User: The target is dihydrofolate reductase from Halobacteria.

Target sequence: MVELVAIAGVAKNGVIGDGEDIPWHYEEDHNQYKRRVRDHPVIVGRKTYDQMGKIPTTIPIVVTRSPQYSSETGAIYVSSVGEAVMEAEQYSDRVYIIGGQSIYSLFLPYTNRVLISEIPEYDHGSRVFPYLGTDWKIQTVHEYTEFQLVEYVQPNPRSIDG

Starting minibinder: MSPAERAKRILEEFIETGSPEVREIAERMIRLLEEGTEEAMEEVFKLFADLVDPYVNDPDALDPLKELYDAIQEFHIEVVKEAERQ

Predicted complex (target, then binder):
Amino acid sequence: MVELVAIAGVAKNGVIGDGEDIPWHYEEDHNQYKRRVRDHPVIVGRKTYDQMGKIPTTIPIVVTRSPQYSSETGAIYVSSVGEAVMEAEQYSDRVYIIGGQSIYSLFLPYTNRVLISEIPEYDHGSRVFPYLGTDWKIQTVHEYTEFQLVEYVQPNPRSIDG
Amino acid sequence: MSPAERAKRILEEFIETGSPEVREIAERMIRLLEEGTEEAMEEVFKLFADLVDPYVNDPDALDPLKELYDAIQEFHIEVVKEAERQ
């Protein structure tokens, strides 16, 4: 059974950035993000992947309806939630979901933990992190110099195999 | 088209093509969208998860489910804003 962990930086107005141009740059946030995803598969949407590129040391699992491209760059293209998880679990028992908005949304029912960097700025982007319902509880708050990282947990995520 | 109308249109497609269980879920979601309260929207988000389950391996459902969630979330933002004015 694989653990799905969503990780995102979120502005005060809920925005997760415009996908390609993140107007804030917090070194501690960047460093903790890279440290967490290192050596893990990362599930990412096609638009987000095309804009941000491969994060070094990760295995990108790119969700797209049309998985036409080869994986010569080390990316794995999948066309469903189930396929993404099946591919990811071959590499690790912990898998990170790194966006965008639609990908967070589709995987949220099956997600064990959500790590939110609460960025103390407003952003004008249109993409937002999905609503975390009342079943999600704060487990830990990490204080950094310029932001907080909040860990949310859902004790009973759905199983993909039913 | 408003976010609520977009969500309903997509849910009608699931009603037309889905199993009896999917139809029941989608019909409930439509009724809750029409109520348009914060409490109703909390249930809509839970039902979205129920709707995704039968389609986790279906590539053709990927885009409709993405579009549906986007519409639901846009409507939820409107609902929250209206509640804050009261």
């Amino acid at each position: 059974m694989v653990e799905l962990v969503a990780i995102a930086g979120v502005a005060k107005n809920g925005v997760i950035g415009d996908g390609e141009d993140i107007p804030w740059h917090y070194e501690e946030d960047h460093n903790q993000y890279k440290r967490r995803v290192r050596d893990h598969p990362v599930i990412v949407g096609r638009k987000t992947y095309d804009q941000m590129g491969k994060i070094p040391t990760t295995i990108p699992i790119v969700v797209t309806r049309s998985p036409q491209y080869s994986s010569e760059t080390g990316a794995i293209y999948v066309s469903s939630v189930g396929e993404a998880v099946m591919e990811a679990e071959q590499y690790s028992d912990r898998v990170y979901i790194i966006g965008g908005q639609s990908i967070y949304s589709l995987f949220l029912p099956y997600t064990n933990r959500v790590l939110i960097s609460e960025i103390p700025e407003y952003d004008h982007g249109s993409r937002v992190f999905p609503y975390l319902g009342t079943d999600w509880k704060i487990q830990t708050v990490h204080e950094y110099t310029e932001f907080q990282l909040v860990e949310y947990v859902q004790p009973n995520p759905r199983s993909i195999d039913g | 088209m408003s976010p609520a109308e977009r969500a309903k249109r997509i849910l009608e497609e699931f009603i037309e093509t889905g199993s009896p269980e999917v139809r029941e879920i989608a019909e409930r979601m439509i009724r809750l969208l029409e109520e348009g309260t914060e409490e109703a929207m909390e249930e809509v988000f839970k039902l979205f998860a129920d709707l995704v389950d039968p389609y986790v391996n279906d590539p053709d459902a990927l885009d409709p489910l993405k579009e549906l969630y986007d519409a639901i979330q846009e409507f939820h933002i409107e609902v929250v804003k209206e509640a804050e004015r009261q």

Model: The structures and binding effects described here may be plausible, but all are computed, not measured.

User: What does Ala49Asn+Val56Ala do to the binder?

Model: It is predicted to destabilize the complex greatly, so the starting design remains the running best. There, Ala49 in helix 3 rests against target Pro109 and Arg158. Val56, in the following loop, nestles against target Val81 and Tyr110 while its backbone hydrogen-bonds to Ser80, Val81 and Gly82. The variant cannot be placed reliably on the target. Alanine may leave that hydrophobic patch underfilled, but either swap could be responsible.

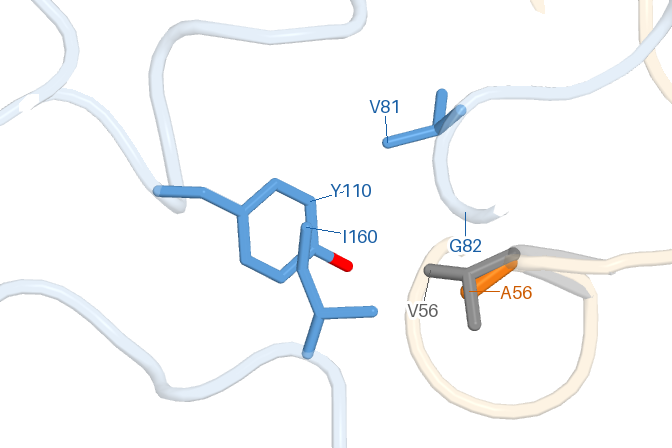
Val56Ala laid onto the earlier design's pose, with the old side chain gray, the new one orange, and target Val81, Gly82, Tyr110 and Ile160 blue. Dashes in these pictures mark polar contacts in a single prediction; the description keeps to bonds found in a majority of the models.

User: What about Asp53Val+Lys66Met+Tyr69Phe?

Model: Computed binding goes up, and this becomes the running best. Val53 still touches target Arg158, giving up aspartate's salt bridge to it and hydrogen bond to Tyr110. In binder helix 4, Met66 keeps lysine's contacts with target Ser102 and Leu106 and adds Ile103. Phe69 loses the hydrogen bond to the target's Tyr131 backbone but meets Gln101 as well as Ser105 and Pro130. Nonpolar side chains may suit this partly hydrophobic surface, though no single swap can be credited.

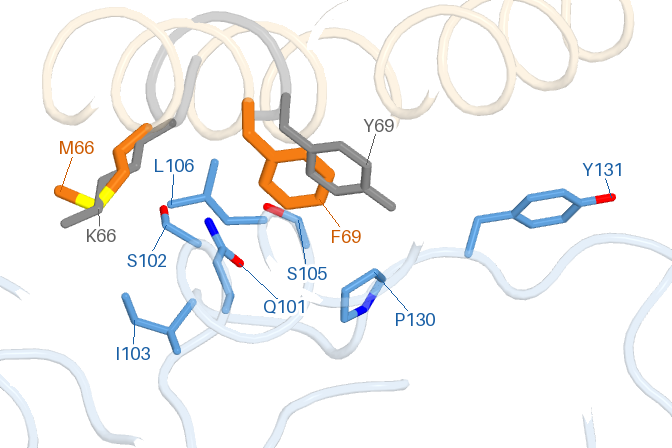
Tyr69Phe and Lys66Met with target Gln101, Ser102, Ile103, Ser105, Leu106, Pro130 and Tyr131.

User: How does Phe45Gln+Asn57His fare?

Model: The pair is predicted to stabilize the complex, and both swaps carry forward. Like phenylalanine, Gln45 lies against target Tyr131, but its amide also hydrogen-bonds to that residue's backbone. His57 settles against target Gly82, which asparagine only grazed. Binder Gln73 also gains a hydrogen bond to the backbone of target Val128. The benefit could come from either site.

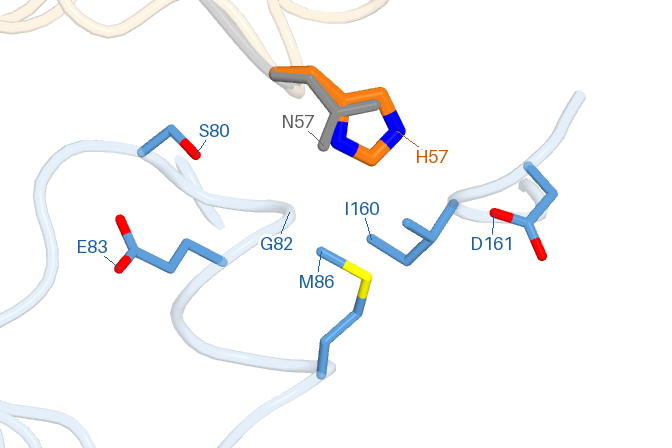
Asn57His near target Ser80, Gly82, Glu83 and Asp161.

User: And Ala49Asp+Leu62Ser+Asp70Tyr?

Model: Computed binding falls sharply, and no dependable arrangement of the complex emerges. In the running best, Ala49 touches target Pro109, and Leu62 fits against target Val63, Thr64, Arg65 and Ser79. Asp70 hydrogen-bonds to target Gln101 and Ser102 and forms a salt bridge with Arg127. Placing a charge beside proline, shrinking the leucine or removing the carboxylate could each be costly.

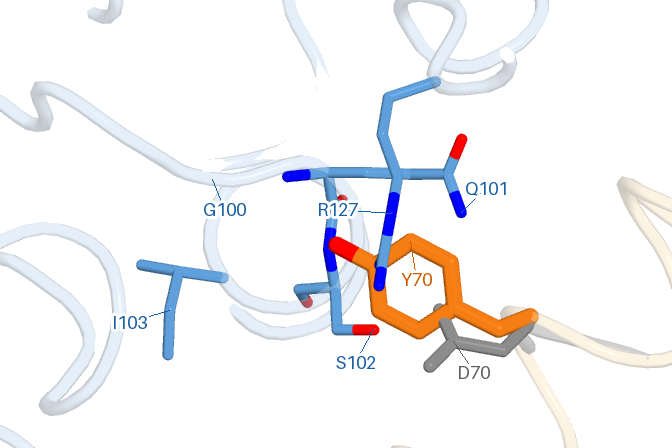
Asp70Tyr laid onto the earlier design's pose, with target Gln101, Ser102 and Arg127.

User: What happens with Ala49Val+Val56Tyr+Asp70Asn?

Model: This variant is predicted to be much less stable as a complex. Val49 stays against target Pro109, and Tyr56 keeps valine's contacts while adding a hydrogen bond to the backbone of target Ile160. Neutral Asn70, however, holds only target Gln101, losing Ser102 and the Arg127 salt bridge. Binder Gln45, Met66 and Gln73 lose hydrogen bonds too. The missing charge may matter, or the bulkier residues may shift the binder.

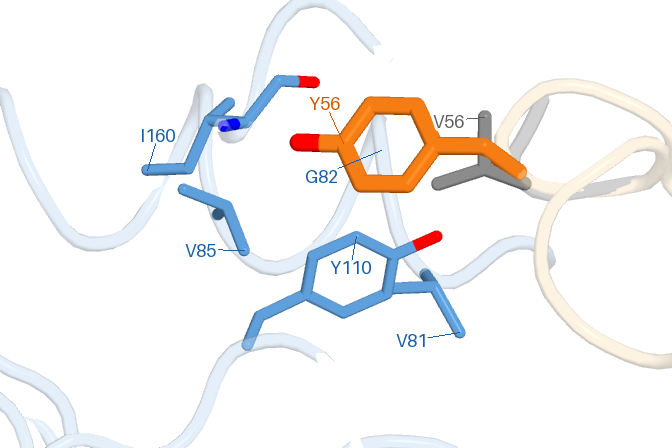
Val56Tyr among target Val81, Gly82, Val85, Tyr110 and Ile160.

User: What comes of Glu42Val+Val53Leu+Val56Trp?

Model: Computed binding goes down a long way. Val42 lacks glutamate's contact with target Tyr131, and Leu53 meets target Tyr110 instead of Arg158. Trp56 reaches target Val85 but loses the backbone hydrogen bond to Val81. The large ring may pry the binder's loop out of position, although the accompanying swaps leave the cause uncertain.

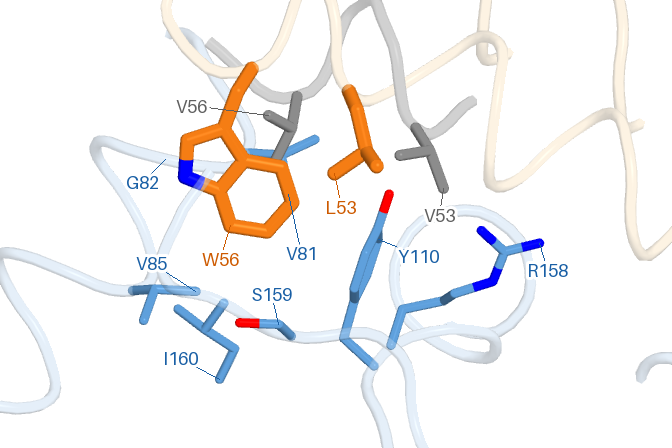
Val56Trp and Val53Leu with target Val81, Gly82, Val85, Tyr110, Arg158 and Ile160.

User: How about Val53Gln+Phe69Gln+Asp70Gln?

Model: Together they are predicted to destabilize the complex. Gln53 trades contact with target Arg158 for hydrogen bonds to Tyr110 and the backbones of Ser159 and Ile160. Gln69 hydrogen-bonds to target Ser105 but lacks the ring's contacts with Gln101 and Pro130, and Gln70 loses aspartate's hydrogen bonds and salt bridge. Binder Gln45 also leaves target Tyr131. The new hydrogen bonds apparently do not repay these losses.

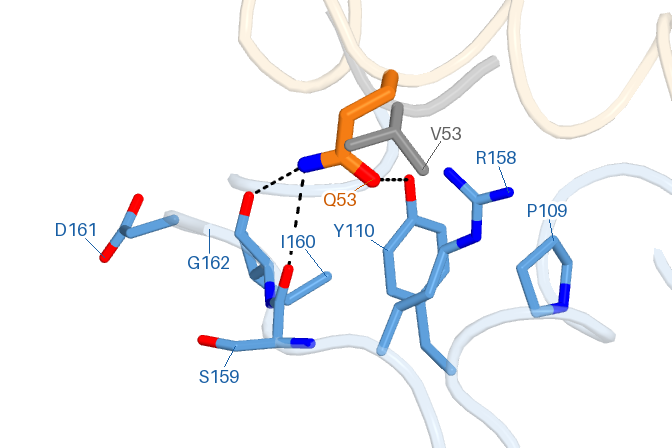
Val53Gln beside target Tyr110, Arg158, Ser159 and Ile160.

User: What does Val53Ala+Asp58Ser do?

Model: It lowers computed binding. Ala53 only skims target Tyr110 and Arg158, whereas valine sat against the arginine. Binder position 58 hardly reaches the target with either side chain. Hydrogen bonds are gained in the binder's loop but lost from Gln45 and Gln73. Alanine may be too small here, though an effect of Ser58 on loop shape is also possible.

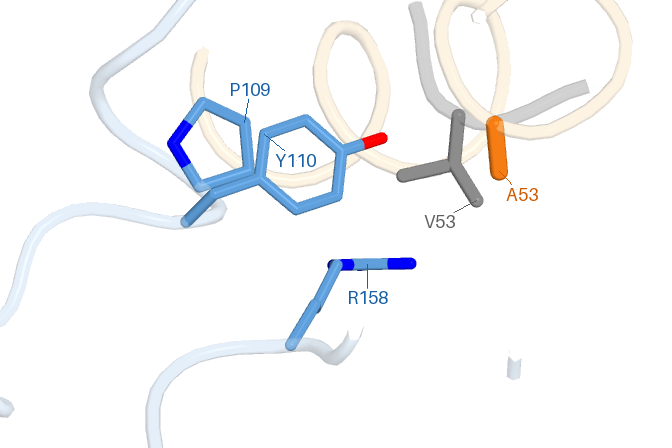
Val53Ala with target Pro109, Tyr110 and Arg158.

User: And Gln45Ile by itself?

Model: The swap is predicted to destabilize the complex, so glutamine stays. Isoleucine still touches target Tyr131, but its hydrocarbon side chain cannot hydrogen-bond to the backbone there. The bond from binder Gln73 to target Val128 disappears as well. This isolated change suggests that position 45 benefits from a polar group able to reach the target's backbone.

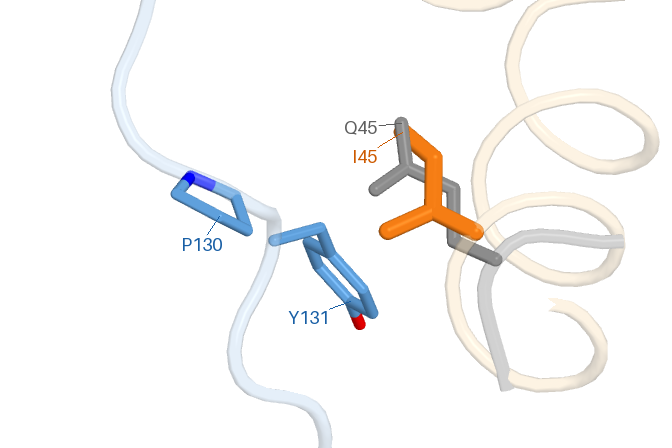
Gln45Ile next to target Pro130 and Tyr131.

User: What is the result of Glu42Ile+Leu62Trp+Asp70Thr?

Model: Computed binding drops steeply, and the binder's placement becomes uncertain. The swaps replace the glutamate touching target Tyr131, the leucine fitted between target Val63 and Ser79, and the aspartate paired with target Arg127. Tryptophan may be too bulky, and threonine cannot form a salt bridge, but their effects cannot be separated.

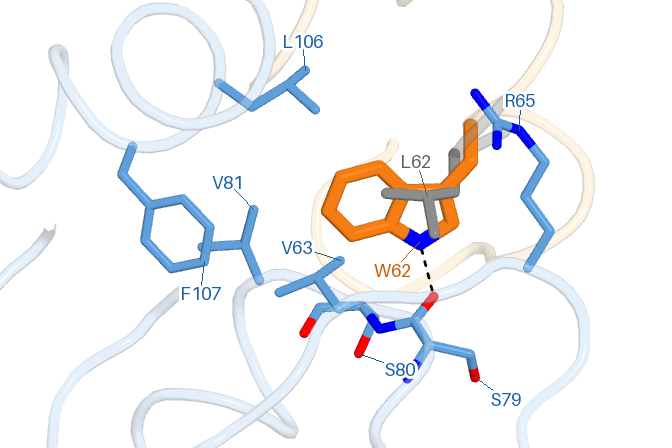
Leu62Trp with target Val63, Arg65, Ser79, Val81 and Leu106.

User: How does Asp60Glu compare?

Model: Computed binding is essentially unchanged, and the running best keeps Asp60. Both acids form a salt bridge with target Arg65. Arginine's long, flexible side chain probably accommodates the extra methylene group.

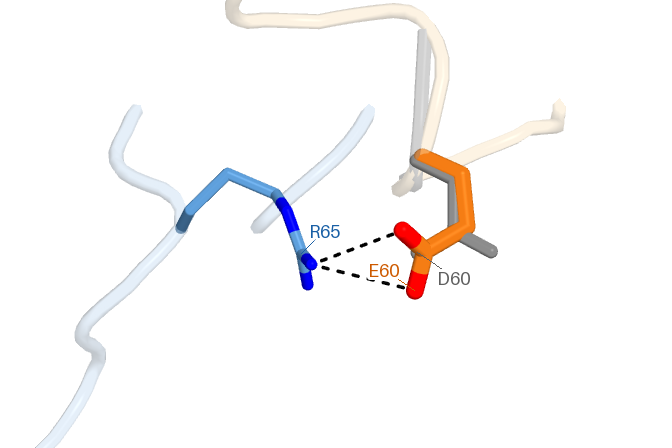
Asp60Glu beside target Arg65.

User: What about Leu62Tyr?

Model: It is predicted to destabilize the complex severely. Leucine fits against target Val63, Thr64, Arg65 and Ser79, while tyrosine yields no trustworthy binding geometry. Here a single swap is responsible. Along with the variants containing serine and tryptophan, it suggests a site shaped for a medium-sized aliphatic side chain.

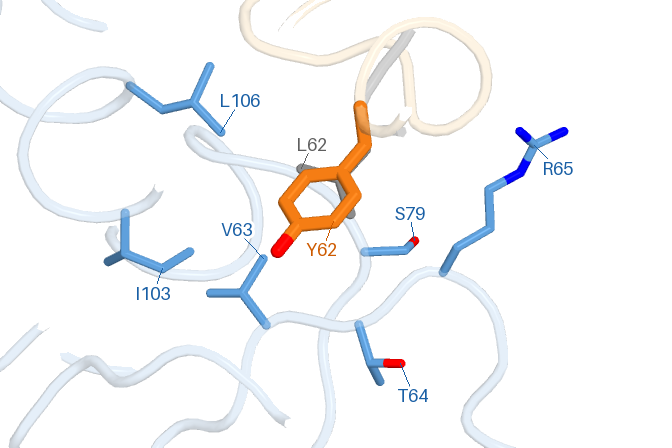
Leu62Tyr among target Val63, Thr64, Arg65, Ser79, Ile103 and Leu106.

User: And His57Leu?

Model: Computed binding goes down, so histidine is retained. Both side chains lie against target Gly82, and binder Val53 even gains contact with target Pro109, so the contacts do not explain the result. Histidine's polar ring may be more comfortable near the target's acidic Glu83 and Asp161.

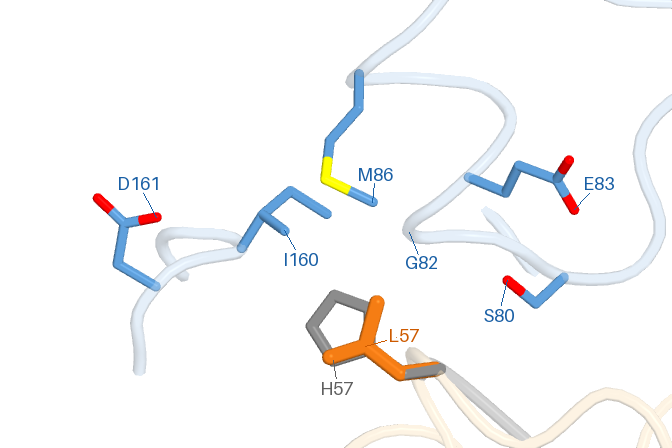
His57Leu near target Gly82, Glu83, Met86 and Asp161.

User: What happens with Asp60Met+Asp70Arg?

Model: A large destabilization of the complex is predicted. Met60 loses the salt bridge to target Arg65, although binder Asp63 takes one up. Arg70 loses the hydrogen bonds to target Gln101 and Ser102 and the salt bridge to Arg127, which it may now repel. Every variant replacing Asp70 has fared worse, but always with other swaps present.

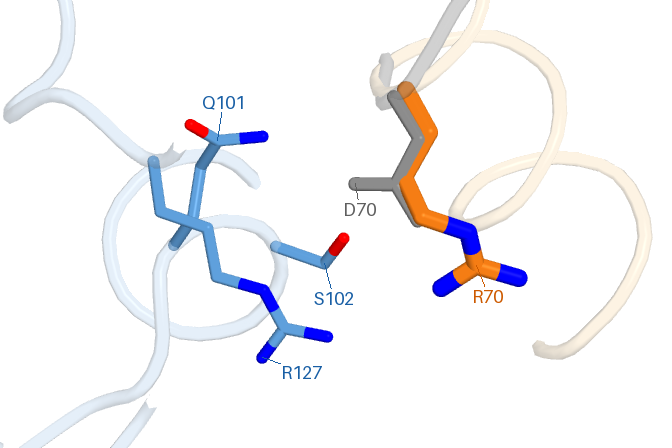
Asp70Arg with target Gln101, Ser102 and Arg127.

User: What does Ala49Asn do alone?

Model: Computed binding goes up, making this the running best. Asn49 touches target Pro109 as alanine did. Nearby, binder Lys46 gains contact with target Tyr131 and binder Val53 with target Pro109, while binder Val52 leaves target Leu106. Helix 3 may settle differently, though no new hydrogen bond from Asn49 explains the gain. This points to Val56Ala as the likelier problem in the earlier pair, with the caution that the surrounding sequence has since changed.

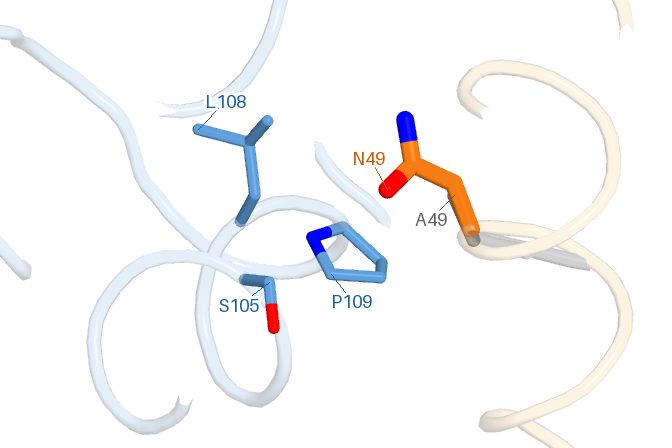
Ala49Asn beside target Ser105, Leu108 and Pro109.

User: How does His57Asn+Gln73Met fare?

Model: Predicted stability stays about level, and neither swap is kept. Asn57 loses histidine's close contact with target Gly82 and the hydrogen bond it now makes to Asp161. Met73 still lies against target Gln101 and Val128, without glutamine's bonds to the Val128 and Phe129 backbones. Those bonds may add little over bonding to water, or the swaps may offset each other.

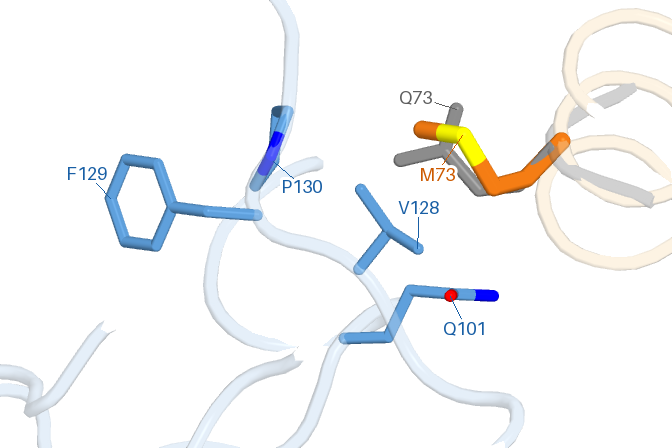
Gln73Met with target Gln101, Val128, Phe129 and Pro130.

User: What about Lys46Arg?

Model: It makes no clear difference to computed binding, so Lys46 stays. Lysine touches target Tyr131, whereas arginine finds no consistent partner. That contact probably contributes little.

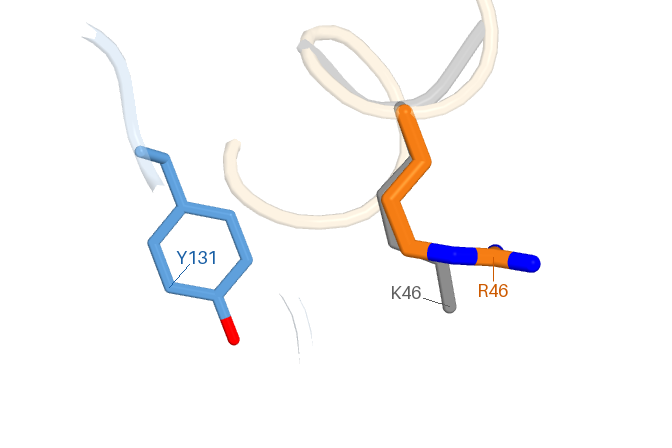
Lys46Arg and target Tyr131.

User: And Asp58Gln+Phe69Gln?

Model: This pair is predicted to destabilize the complex and is not kept. Binder position 58 still only brushes target Ser80. Gln69 again gains a hydrogen bond to target Ser105 while losing Gln101 and Pro130, and binder Gln45, Lys46 and Val53 lose interactions too. Both variants containing Phe69Gln fare worse, suggesting that the ring matters, though neither isolates it.

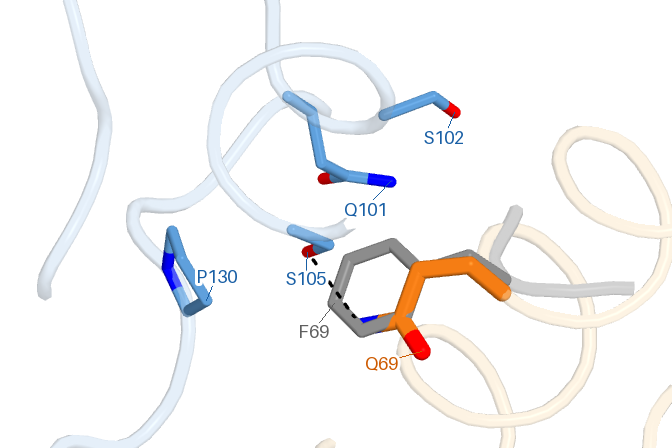
Phe69Gln with target Gln101, Ser102, Ser105 and Pro130.

User: Which design is best overall?

Model: The one carrying Phe45Gln+Ala49Asn+Asp53Val+Asn57His+Lys66Met+Tyr69Phe. Its computed binding is far better than the starting design's, and its interface is predicted with confidence.

Final sequence: MSPAERAKRILEEFIETGSPEVREIAERMIRLLEEGTEEAMEEVQKLFNDLVVPYVHDPDALDPLMELFDAIQEFHIEVVKEAERQ

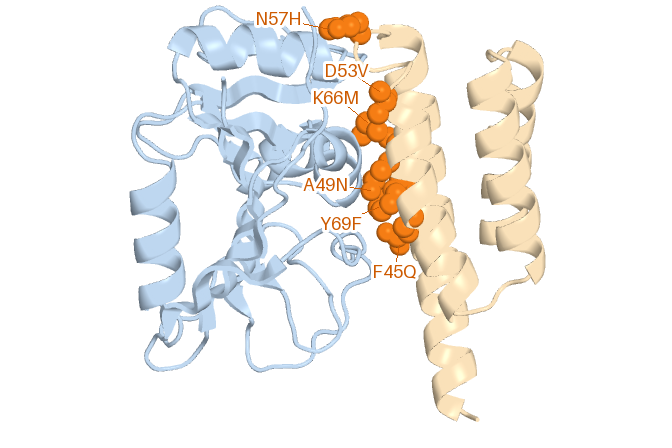
The whole final complex, with the target pale blue, the binder pale orange and side chains that differ from the start as orange spheres.

User: What does this target want from a binder?

Model: The predictions favor a closely fitted nonpolar center with polar partners around it, supplied by binder helices 3 and 4 and their connecting loop. Leu62 has the clearest support, against target Val63 through Arg65 and Ser79. Val56 appears well sized for target Val81, Tyr110 and Ile160 while allowing backbone hydrogen bonds. Val53 near target Pro109, Met66 on target Leu106 and Phe69 over target Ser105 and Pro130 are favored as a group.

Among polar binder residues, single swaps support Gln45 at the backbone of target Tyr131, Asn49 beside target Pro109 and His57 by target Gly82. Acids appear to suit the target's arginines: aspartate or glutamate at binder position 60 for Arg65, and aspartate at 70 for Arg127, the latter inferred only from combined swaps. Binder position 46 accepts lysine or arginine.

The predictions argue against tyrosine at binder position 62, isoleucine at 45 and leucine at 57. More tentatively, they discourage large size changes at 56 or 62, losing the ring at 69, and removing or reversing the charge at 70.